# Mutating an antibody Fv against a HicA family toxin

The target is a bacterial type II toxin-antitoxin system HicA family toxin: MKVSELRRLLSHNDILLKREGGNHDLYFSPLTGRTFPVSRHKTEELAAGTLAAILRQAGLEKTEVS

The starting Fv, with VH and VL each numbered sequentially: VH: EVQLVESGGGLVQPGGSLRLSCAASGFKYPLPTIHWVRQAPGKGLEWVASIYPRNGATSYADSVKGRFTISADTSKNTAYLQMNSLRAEDTAVYYCARIPNTEDTPGAYFAYWGQGTLVTVSS VL: DIQMTQSPSSLSASVGDRVTITCRASQSEDGGLAWYQQKPGKAPKLLIYSDNTLASGVPSRFSGSRSGTDFTLTISSLQPEDFATYYCQQLDFDSLIYTFGQGTKVEIK

Structure prediction before any mutation:
Amino acid sequence: MKVSELRRLLSHNDILLKREGGNHDLYFSPLTGRTFPVSRHKTEELAAGTLAAILRQAGLEKTEVS
Amino acid sequence: EVQLVESGGGLVQPGGSLRLSCAASGFKYPLPTIHWVRQAPGKGLEWVASIYPRNGATSYADSVKGRFTISADTSKNTAYLQMNSLRAEDTAVYYCARIPNTEDTPGAYFAYWGQGTLVTVSS
Amino acid sequence: DIQMTQSPSSLSASVGDRVTITCRASQSEDGGLAWYQQKPGKAPKLLIYSDNTLASGVPSRFSGSRSGTDFTLTISSLQPEDFATYYCQQLDFDSLIYTFGQGTKVEIK
């Protein structure tokens, strides 16, 4: 999954952009109450472990697993 | 052509109840997160409540906790605000509002607003 | 809880004037601040988000800035259609409470 695809998924599920950074943006999930970084490099492929960790922190883990 | 349409406002006595509806249309996705913001006559904006339909999470302003309940029916793309134990200070225009859900404008701010529905709590 | 203190409460200005409205947060917050315009009888309209990013269709005479917990909305050359009330807004990410400033009414003199 590319970073651009992940960012679209987060947006579609109302995960909030909290703060812009240099290489990463901070996102906040109203579902989990967690803040987590997401790469700004939209064409980068995400490692499976990184993707899984982001989805868990966002509260979207069941969306991808089911 | 995103639209949010509130309904259910009216005149009610103190201690009474009223249920507002917010019908959402023109969104590309299932019922989005919905927020209620109110404005007393001649006064400023006050956030009231939010619902996140994906998991049903809710949040409320302290001024309405225990009296107001926000809910959603995703099959109808509609959110509701059940207002109980109404007080004179609840008199306001009630707006439903929506944060953006596109990659171009993410964030914690209200990009979409309905027209408002007036609630008057008076003896 | 973040409280937003907006100043001035109202101002009168002439067409062409530079207008500045200030919003102060009671505590530091990582999240961006938004500005809204509201005309009588209408719902609020988003002007600025993330401190300084113009919403779609908003004229370039509007700008926003941040210095610590102080936030500023500037209208570089006031136009007749800018007669409105302006509100700032933030989210407290710890409590999930959205907070608005009290508003600033801009009157055309």
């Amino acid at each position: 999954m590319k970073v651009s695809e992940l960012r679209r998924l987060l947006s579609h599920n109302d995960i909030l952009l909290k703060r812009e950074g240099g290489n990463h943006d901070l996102y906040f999930s109203p579902l989990t109450g967690r803040t987590f970084p997401v790469s700004r490099h939209k064409t980068e492929e995400l490692a499976a472990g990184t993707l899984a960790a982001i989805l868990r922190q966002a509260g979207l883990e069941k969306t991808e697993v089911s | 052509e995103v639209q949010l349409v509130e309904s259910g406002g009216g005149l009610v006595q103190p201690g009474g109840s009223l249920r507002l509806s917010c019908a959402a249309s023109g969104f590309k996705y299932p019922l989005p997160t919905i927020h209620w913001v109110r404005q007393a006559p001649g006064k400023g904006l006050e956030w009231v409540a939010s619902i996140y339909p994906r998991n049903g999470a809710t949040s409320y302003a302290d001024s309405v906790k225990g009296r107001f309940t926000i809910s959603a029916d995703t099959s109808k793309n509609t959110a509701y605000l059940q207002m109980n134990s109404l007080r004179a200070e609840d008199t306001a225009v009630y707006y439903c509002a929506r944060i953006p859900n596109t990659e171009d404008t993410p964030g914690a701010y209200f990009a979409y607003w309905g027209q408002g529905t007036l609630v008057t709590v008076s003896s | 809880d973040i409280q937003m203190t907006q100043s001035p409460s109202s101002l009168s200005a002439s067409v062409g004037d530079r207008v500045t409205i200030t919003c102060r947060a009671s505590q530091s917050e990582d999240g961006g601040l938004a500005w809204y315009q509201q005309k009588p009888g209408k719902a609020p309209k988003l002007l600025i988000y993330s401190d300084n990013t113009l919403a779609s269709g908003v004229p370039s005479r509007f700008s926003g800035s941040r210095s610590g917990t102080d936030f500023t909305l500037t209208i570089s050359s006031l136009q007749p259609e800018d007669f409105a009330t302006y509100y700032c807004q933030q989210l407290d990410f710890d409590s999930l409470i959205y907070t608005f400033g009290q508003g600033t009414k801009v009157e055309i003199k």

All structures and effects described here come from a structural model and remain unverified predictions.

## VH Y29A/Y52D and VL F93L

Q: Is the interaction with the target likely to be reinforced by VH Y29A/Y52D and VL F93L?

A: No, it is likely to be severely undermined. Three aromatic contacts disappear together: VH Tyr29 on the target's His12, VH Tyr52 on its Pro30, and VL Phe93 on its Leu16, Lys18 and Phe28. The variant finds no reliable docking position, and no single mutation can be blamed.

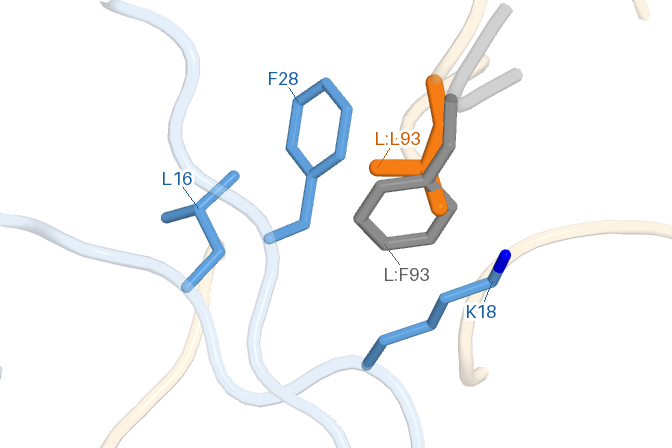
VL F93L beside target Leu16, Lys18 and Phe28, with the old side chain gray, the new one orange and target residues blue. Dashes in these pictures mark polar contacts in a single prediction; a bond that most other predictions lack is treated as absent in the text.

## VH I99V/G107I and VL G32F

Q: Does the VH I99V/G107I and VL G32F variant bind more tightly than the starting design?

A: No, it is predicted to bind about as tightly. In CDR-H3, Ile107 reaches the target's Leu17, while Val99 loses isoleucine's contact with its Asp14. VL Phe32 lies against target Leu17, Arg19 and Glu20. The binder shifts, so gains and losses may cancel.

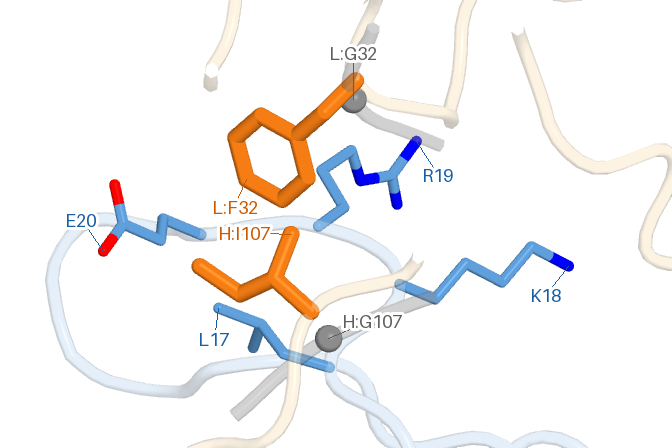
VL G32F and VH G107I with target Leu17, Lys18, Arg19 and Glu20.

## VH Y29F

Q: How does VH Y29F alter the way the binder recognises the target?

A: Predicted recognition is essentially unchanged. Either ring at this CDR-H1 position rests on the target's His12, suggesting that the hydroxyl is dispensable. A new salt bridge from VH Glu103 to target Arg8 brings no evident benefit.

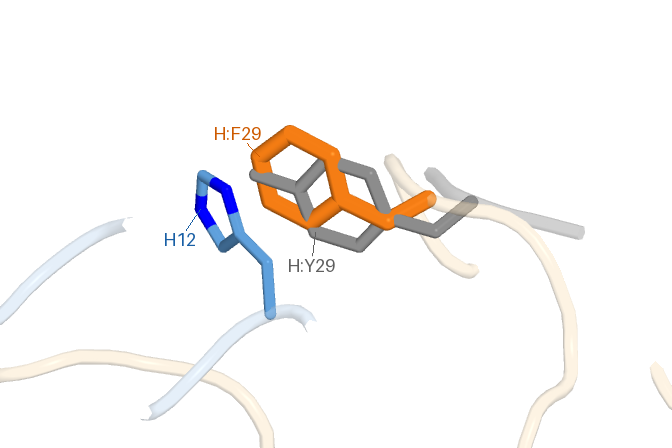
VH Y29F beside target His12.

## VL F93R

Q: Is VL F93R likely to reinforce the interaction?

A: No, it is likely to weaken it greatly. Phe93, in CDR-L3, covers Leu16, Lys18 and Phe28 on the target's strands, and with arginine the model cannot place the binder convincingly. A positive charge probably suits neither the hydrophobic pair nor the lysine.

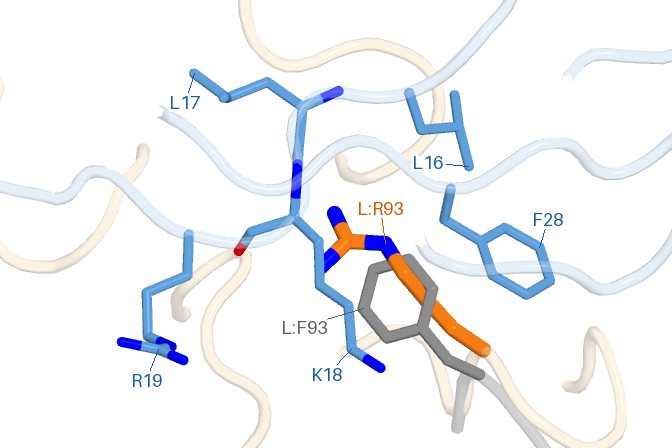
VL F93R, overlaid on the earlier pose, with target Leu16, Leu17, Lys18, Arg19 and Phe28.

## VH R54S

Q: Does the VH R54S variant hold the target more tightly than the starting design?

A: No, about as tightly, according to the model. Arg54, in CDR-H2, hydrogen-bonds to the target's Asn13 and Thr63 and touches its Leu31. Serine keeps the Leu31 contact and bonds to target Asp14 and the Asn13 backbone. These bonds may compensate for the missing arginine.

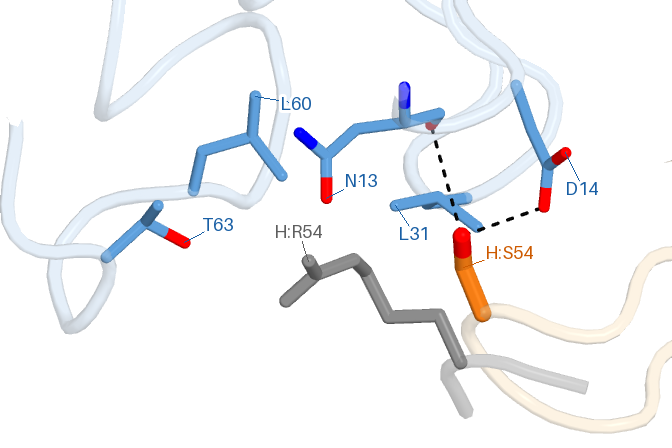
VH R54S with target Asn13, Asp14, Leu31, Leu60 and Thr63.

## VH L31I/I99L/N101Q

Q: How does VH L31I/I99L/N101Q affect recognition?

A: Predicted recognition improves, and this becomes the best design so far. The mutated residues explain little: VH position 31 makes no lasting contact either way, Leu99 trades the target's Asp14 for a graze of its Leu16, and Gln101 loses asparagine's faint contacts. Elsewhere, VH Asp104 gains a salt bridge to target Arg7, and VL Leu96 reaches target Pro30. The benefit may be indirect and cannot be assigned to one mutation.

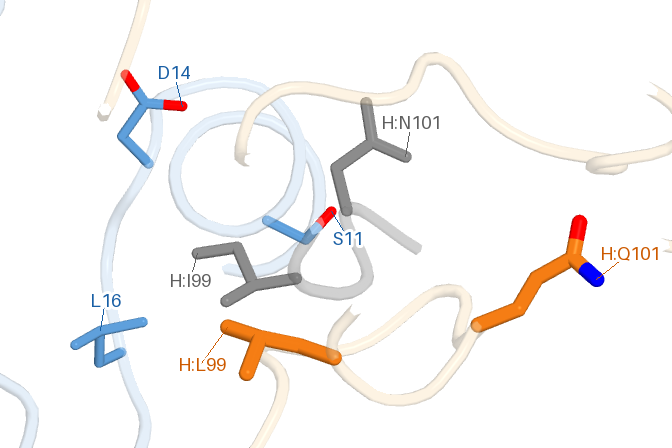
VH I99L/N101Q near target Ser11, Asp14 and Leu16.

## VL F93R on the updated design

Q: With VH L31I/I99L/N101Q in place, is VL F93R likely to reinforce the interaction?

A: No, it is again likely to be badly undermined. Losing the ring on the target's Leu16, Lys18 and Phe28 leaves no dependable pose, despite the VH changes.

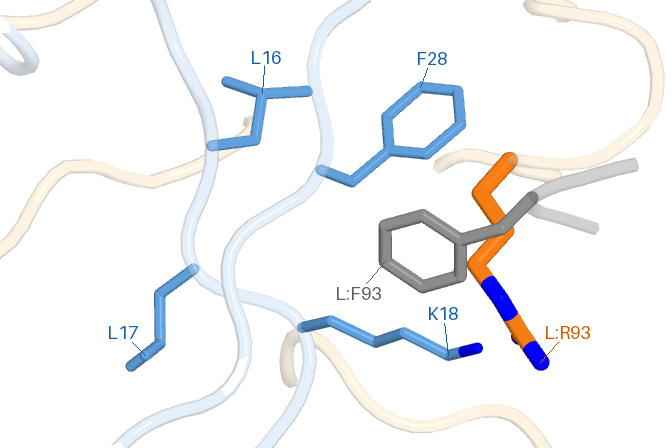
VL F93R with target Leu16, Leu17, Lys18 and Phe28.

## VH A57V

Q: Does the VH A57V variant bind more tightly than the best design so far?

A: Yes, it is predicted to bind more tightly, and the mutation is kept. In CDR-H2, alanine touches only the target's Pro30, whereas valine also reaches its Leu31. Two extra methyl groups plausibly cover this hydrophobic loop better. VH Arg54 also gains a hydrogen bond to the backbone of target His12.

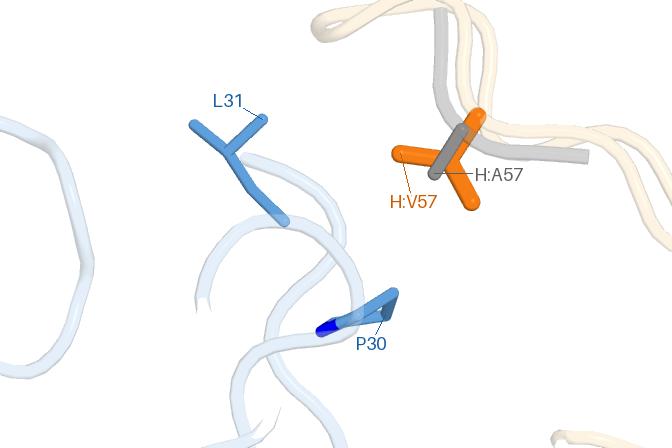
VH A57V beside target Pro30 and Leu31.

## VL F93M

Q: How does VL F93M change recognition of the target?

A: Predicted recognition worsens. Methionine still touches the target's Leu16, Lys18 and Phe28, but the binder shifts. VH Tyr52 leaves target Asp14 and Leu16, and VH Arg54 loses its bond to target His12. Hydrophobicity alone seems insufficient here, and a flat, rigid ring may seat the binder better.

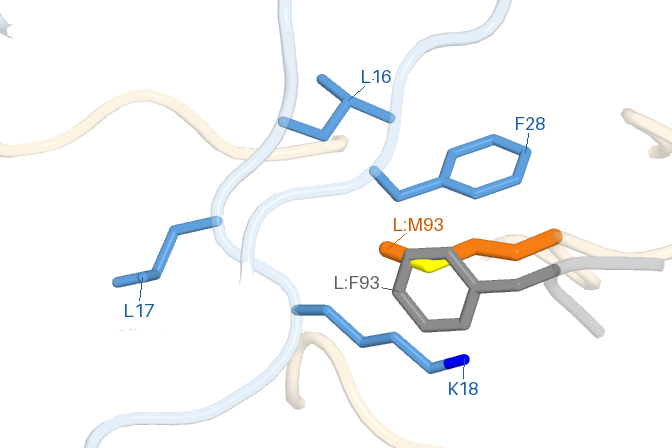
VL F93M with target Leu16, Leu17, Lys18 and Phe28.

## VH P30F/R54M and VL Y98P

Q: Is the interaction likely to be strengthened by VH P30F/R54M and VL Y98P?

A: No, it is likely undermined. VH Phe30 gains contact with the target's His12. VH Met54 stays against target Asn13 and Asp14 but cannot make arginine's side-chain bond to the His12 backbone. VL Pro98 loses tyrosine's light touch on target Leu16, and VH Val57 slips off target Leu31. Any of these changes could contribute.

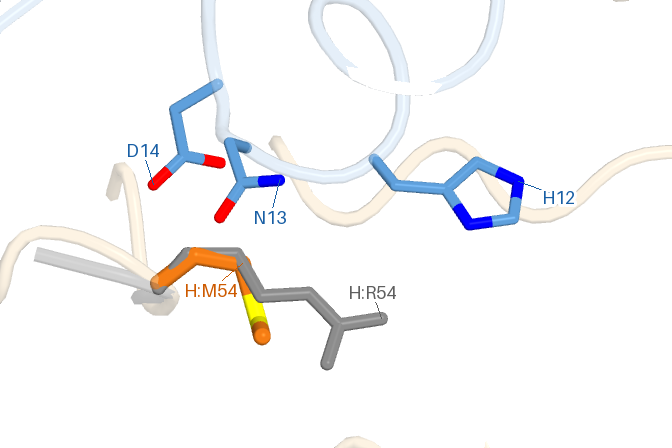
VH R54M beside target His12, Asn13 and Asp14.

## VH R54K

Q: Does the VH R54K variant bind more tightly than the best design so far?

A: No, less tightly, the model predicts. Lysine keeps the charge but touches only the target's Leu31, abandoning its His12, Asn13 and Asp14. Since serine bonded to this stretch and was tolerated earlier, hydrogen bonding probably matters more than charge.

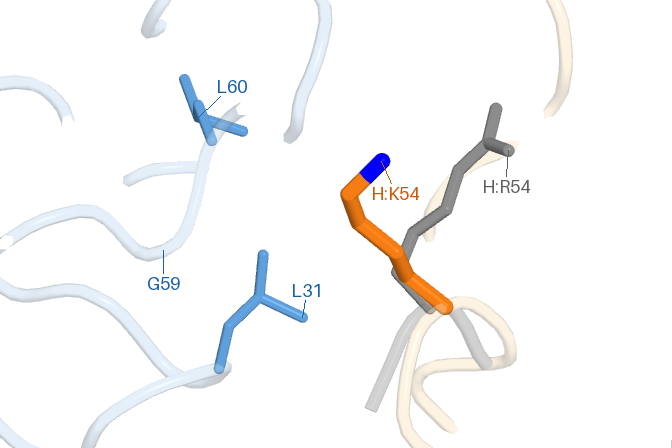
VH R54K, with the old binder overlaid on the new pose, near target Leu31, Gly59 and Leu60.

## VH Y52V

Q: How does VH Y52V alter recognition?

A: Predicted recognition worsens sharply. Tyr52, in CDR-H2, spans the target's Asp14, Leu16 and Pro30, while valine reaches only its Pro30 and Leu31. VH Arg54 also loses its bonds to target His12 and Asp14. The large ring probably bridges these patches and steadies its neighbour.

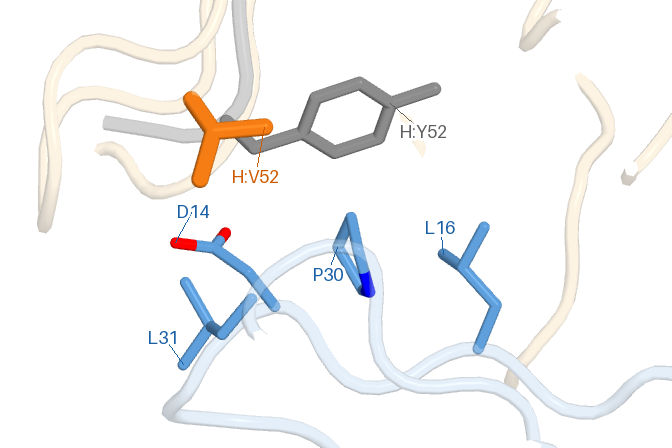
VH Y52V with target Asp14, Leu16, Pro30 and Leu31.

## VH T105V

Q: Is VH T105V likely to reinforce the interaction?

A: Yes, it likely is, and the mutation is carried forward. Thr105, in CDR-H3, sits among the target's Ile15, Leu16, Leu17 and Tyr27. Valine keeps these contacts and adds Leu10 and Ser11 on the target's helix. Swapping a hydroxyl for a methyl presumably suits this mostly nonpolar pocket, even though VH Asp104 loses a hydrogen bond to target Tyr27.

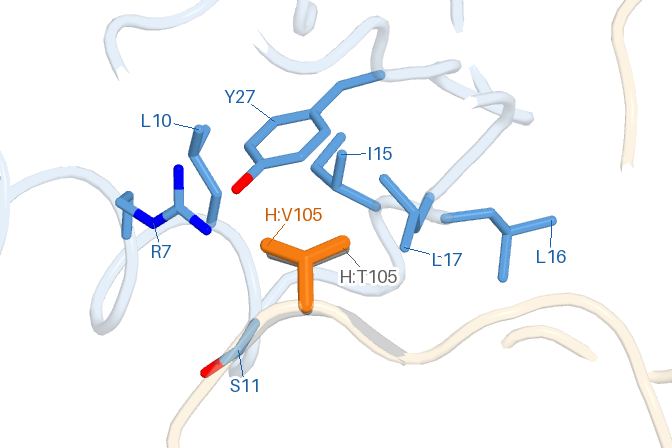
VH T105V among target Arg7, Leu10, Ser11, Ile15, Leu16, Leu17 and Tyr27.

## VH V57Y and VL D30S/F93R

Q: Does the VH V57Y and VL D30S/F93R variant bind more tightly than the best design so far?

A: No, predicted binding is far weaker. The binder shifts, VH Tyr57 loses the target's Leu31, and VL Ser30 only brushes its Lys18, Arg19 and Glu20. VL Arg93 bonds to the backbone of target Leu17 but gives up Leu16 and Phe28. Given its earlier results alone, F93R is the likeliest cause.

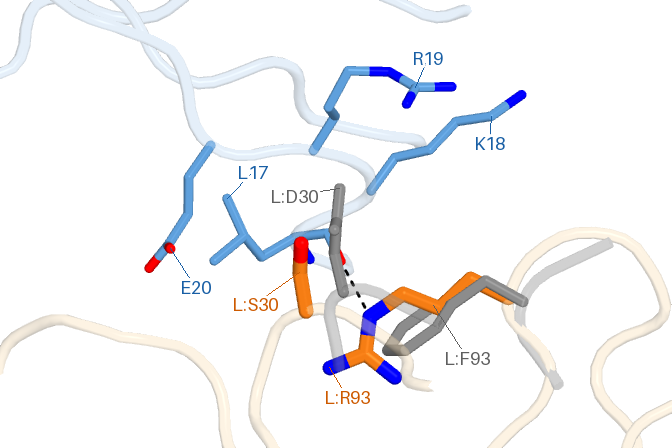
VL D30S/F93R, with the old binder overlaid on the new pose, near target Leu17, Lys18, Arg19 and Glu20.

## VL L96D

Q: What does VL L96D do to recognition?

A: Predicted recognition deteriorates greatly. Leu96, in CDR-L3, nestles against the target's Phe28 and Pro30, whereas aspartate makes no stable contact. The binder moves, and VH Tyr52 loses target Leu16. A carboxylate probably prefers water to this nonpolar surface.

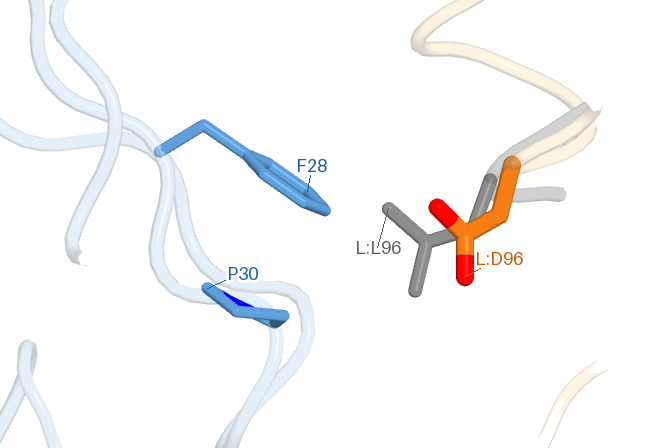
VL L96D beside target Phe28 and Pro30.

## VL D30N

Q: Is the interaction likely to be reinforced by VL D30N?

A: No, it is likely left as is. Asp30, in CDR-L1, leans on the target's Lys18, while asparagine just skims its Lys18 and Arg19. Neither the charge nor the closer contact appears important, so aspartate stays.

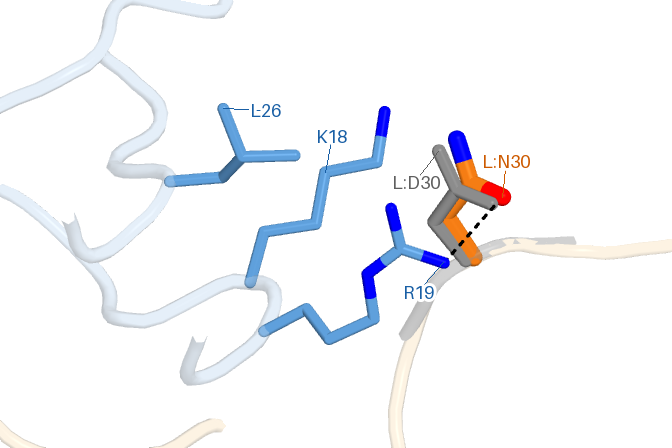
VL D30N near target Lys18, Arg19 and Leu26.

## The resulting design

The best design overall carries VH L31I/A57V/I99L/N101Q/T105V and is predicted to bind far better than the start: VH: EVQLVESGGGLVQPGGSLRLSCAASGFKYPIPTIHWVRQAPGKGLEWVASIYPRNGVTSYADSVKGRFTISADTSKNTAYLQMNSLRAEDTAVYYCARLPQTEDVPGAYFAYWGQGTLVTVSS VL: DIQMTQSPSSLSASVGDRVTITCRASQSEDGGLAWYQQKPGKAPKLLIYSDNTLASGVPSRFSGSRSGTDFTLTISSLQPEDFATYYCQQLDFDSLIYTFGQGTKVEIK

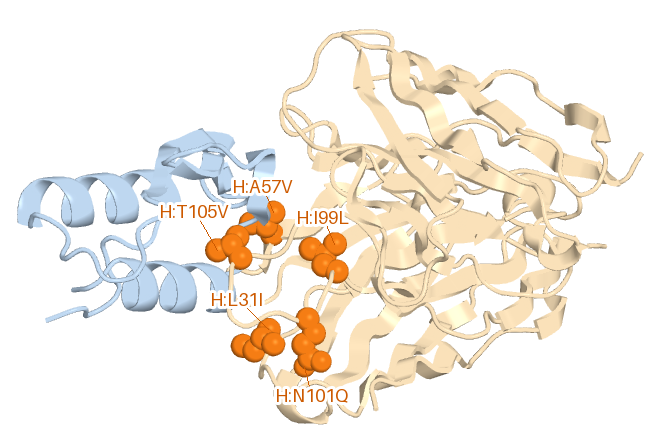
The final complex, with the target pale blue, the binder pale orange and side chains that differ from the start as orange spheres.

## What this target wants from a binder

The predictions favor well-fitted hydrophobic contacts. They call for phenylalanine at VL 93 over the target's Leu16, Lys18 and Phe28, and leucine at VL 96 on its Phe28 and Pro30. They favor tyrosine at VH 52 across target Asp14, Leu16 and Pro30. Valine suits both VH 57, on target Pro30 and Leu31, and VH 105, in the pocket lined by target Leu10, Ile15, Leu17 and Tyr27.

Around this core, the model prefers a residue at VH 54 that hydrogen-bonds to the target's His12 to Asp14 stretch, as arginine does and serine did earlier. Salt bridges join VH Asp104 to target Arg7 and Lys42, and VL Glu29 to target Lys18, though no variant tests them directly.

The predictions argue against charge at VL 93 or 96, methionine at VL 93, lysine at VH 54, and shrinking VH Tyr52.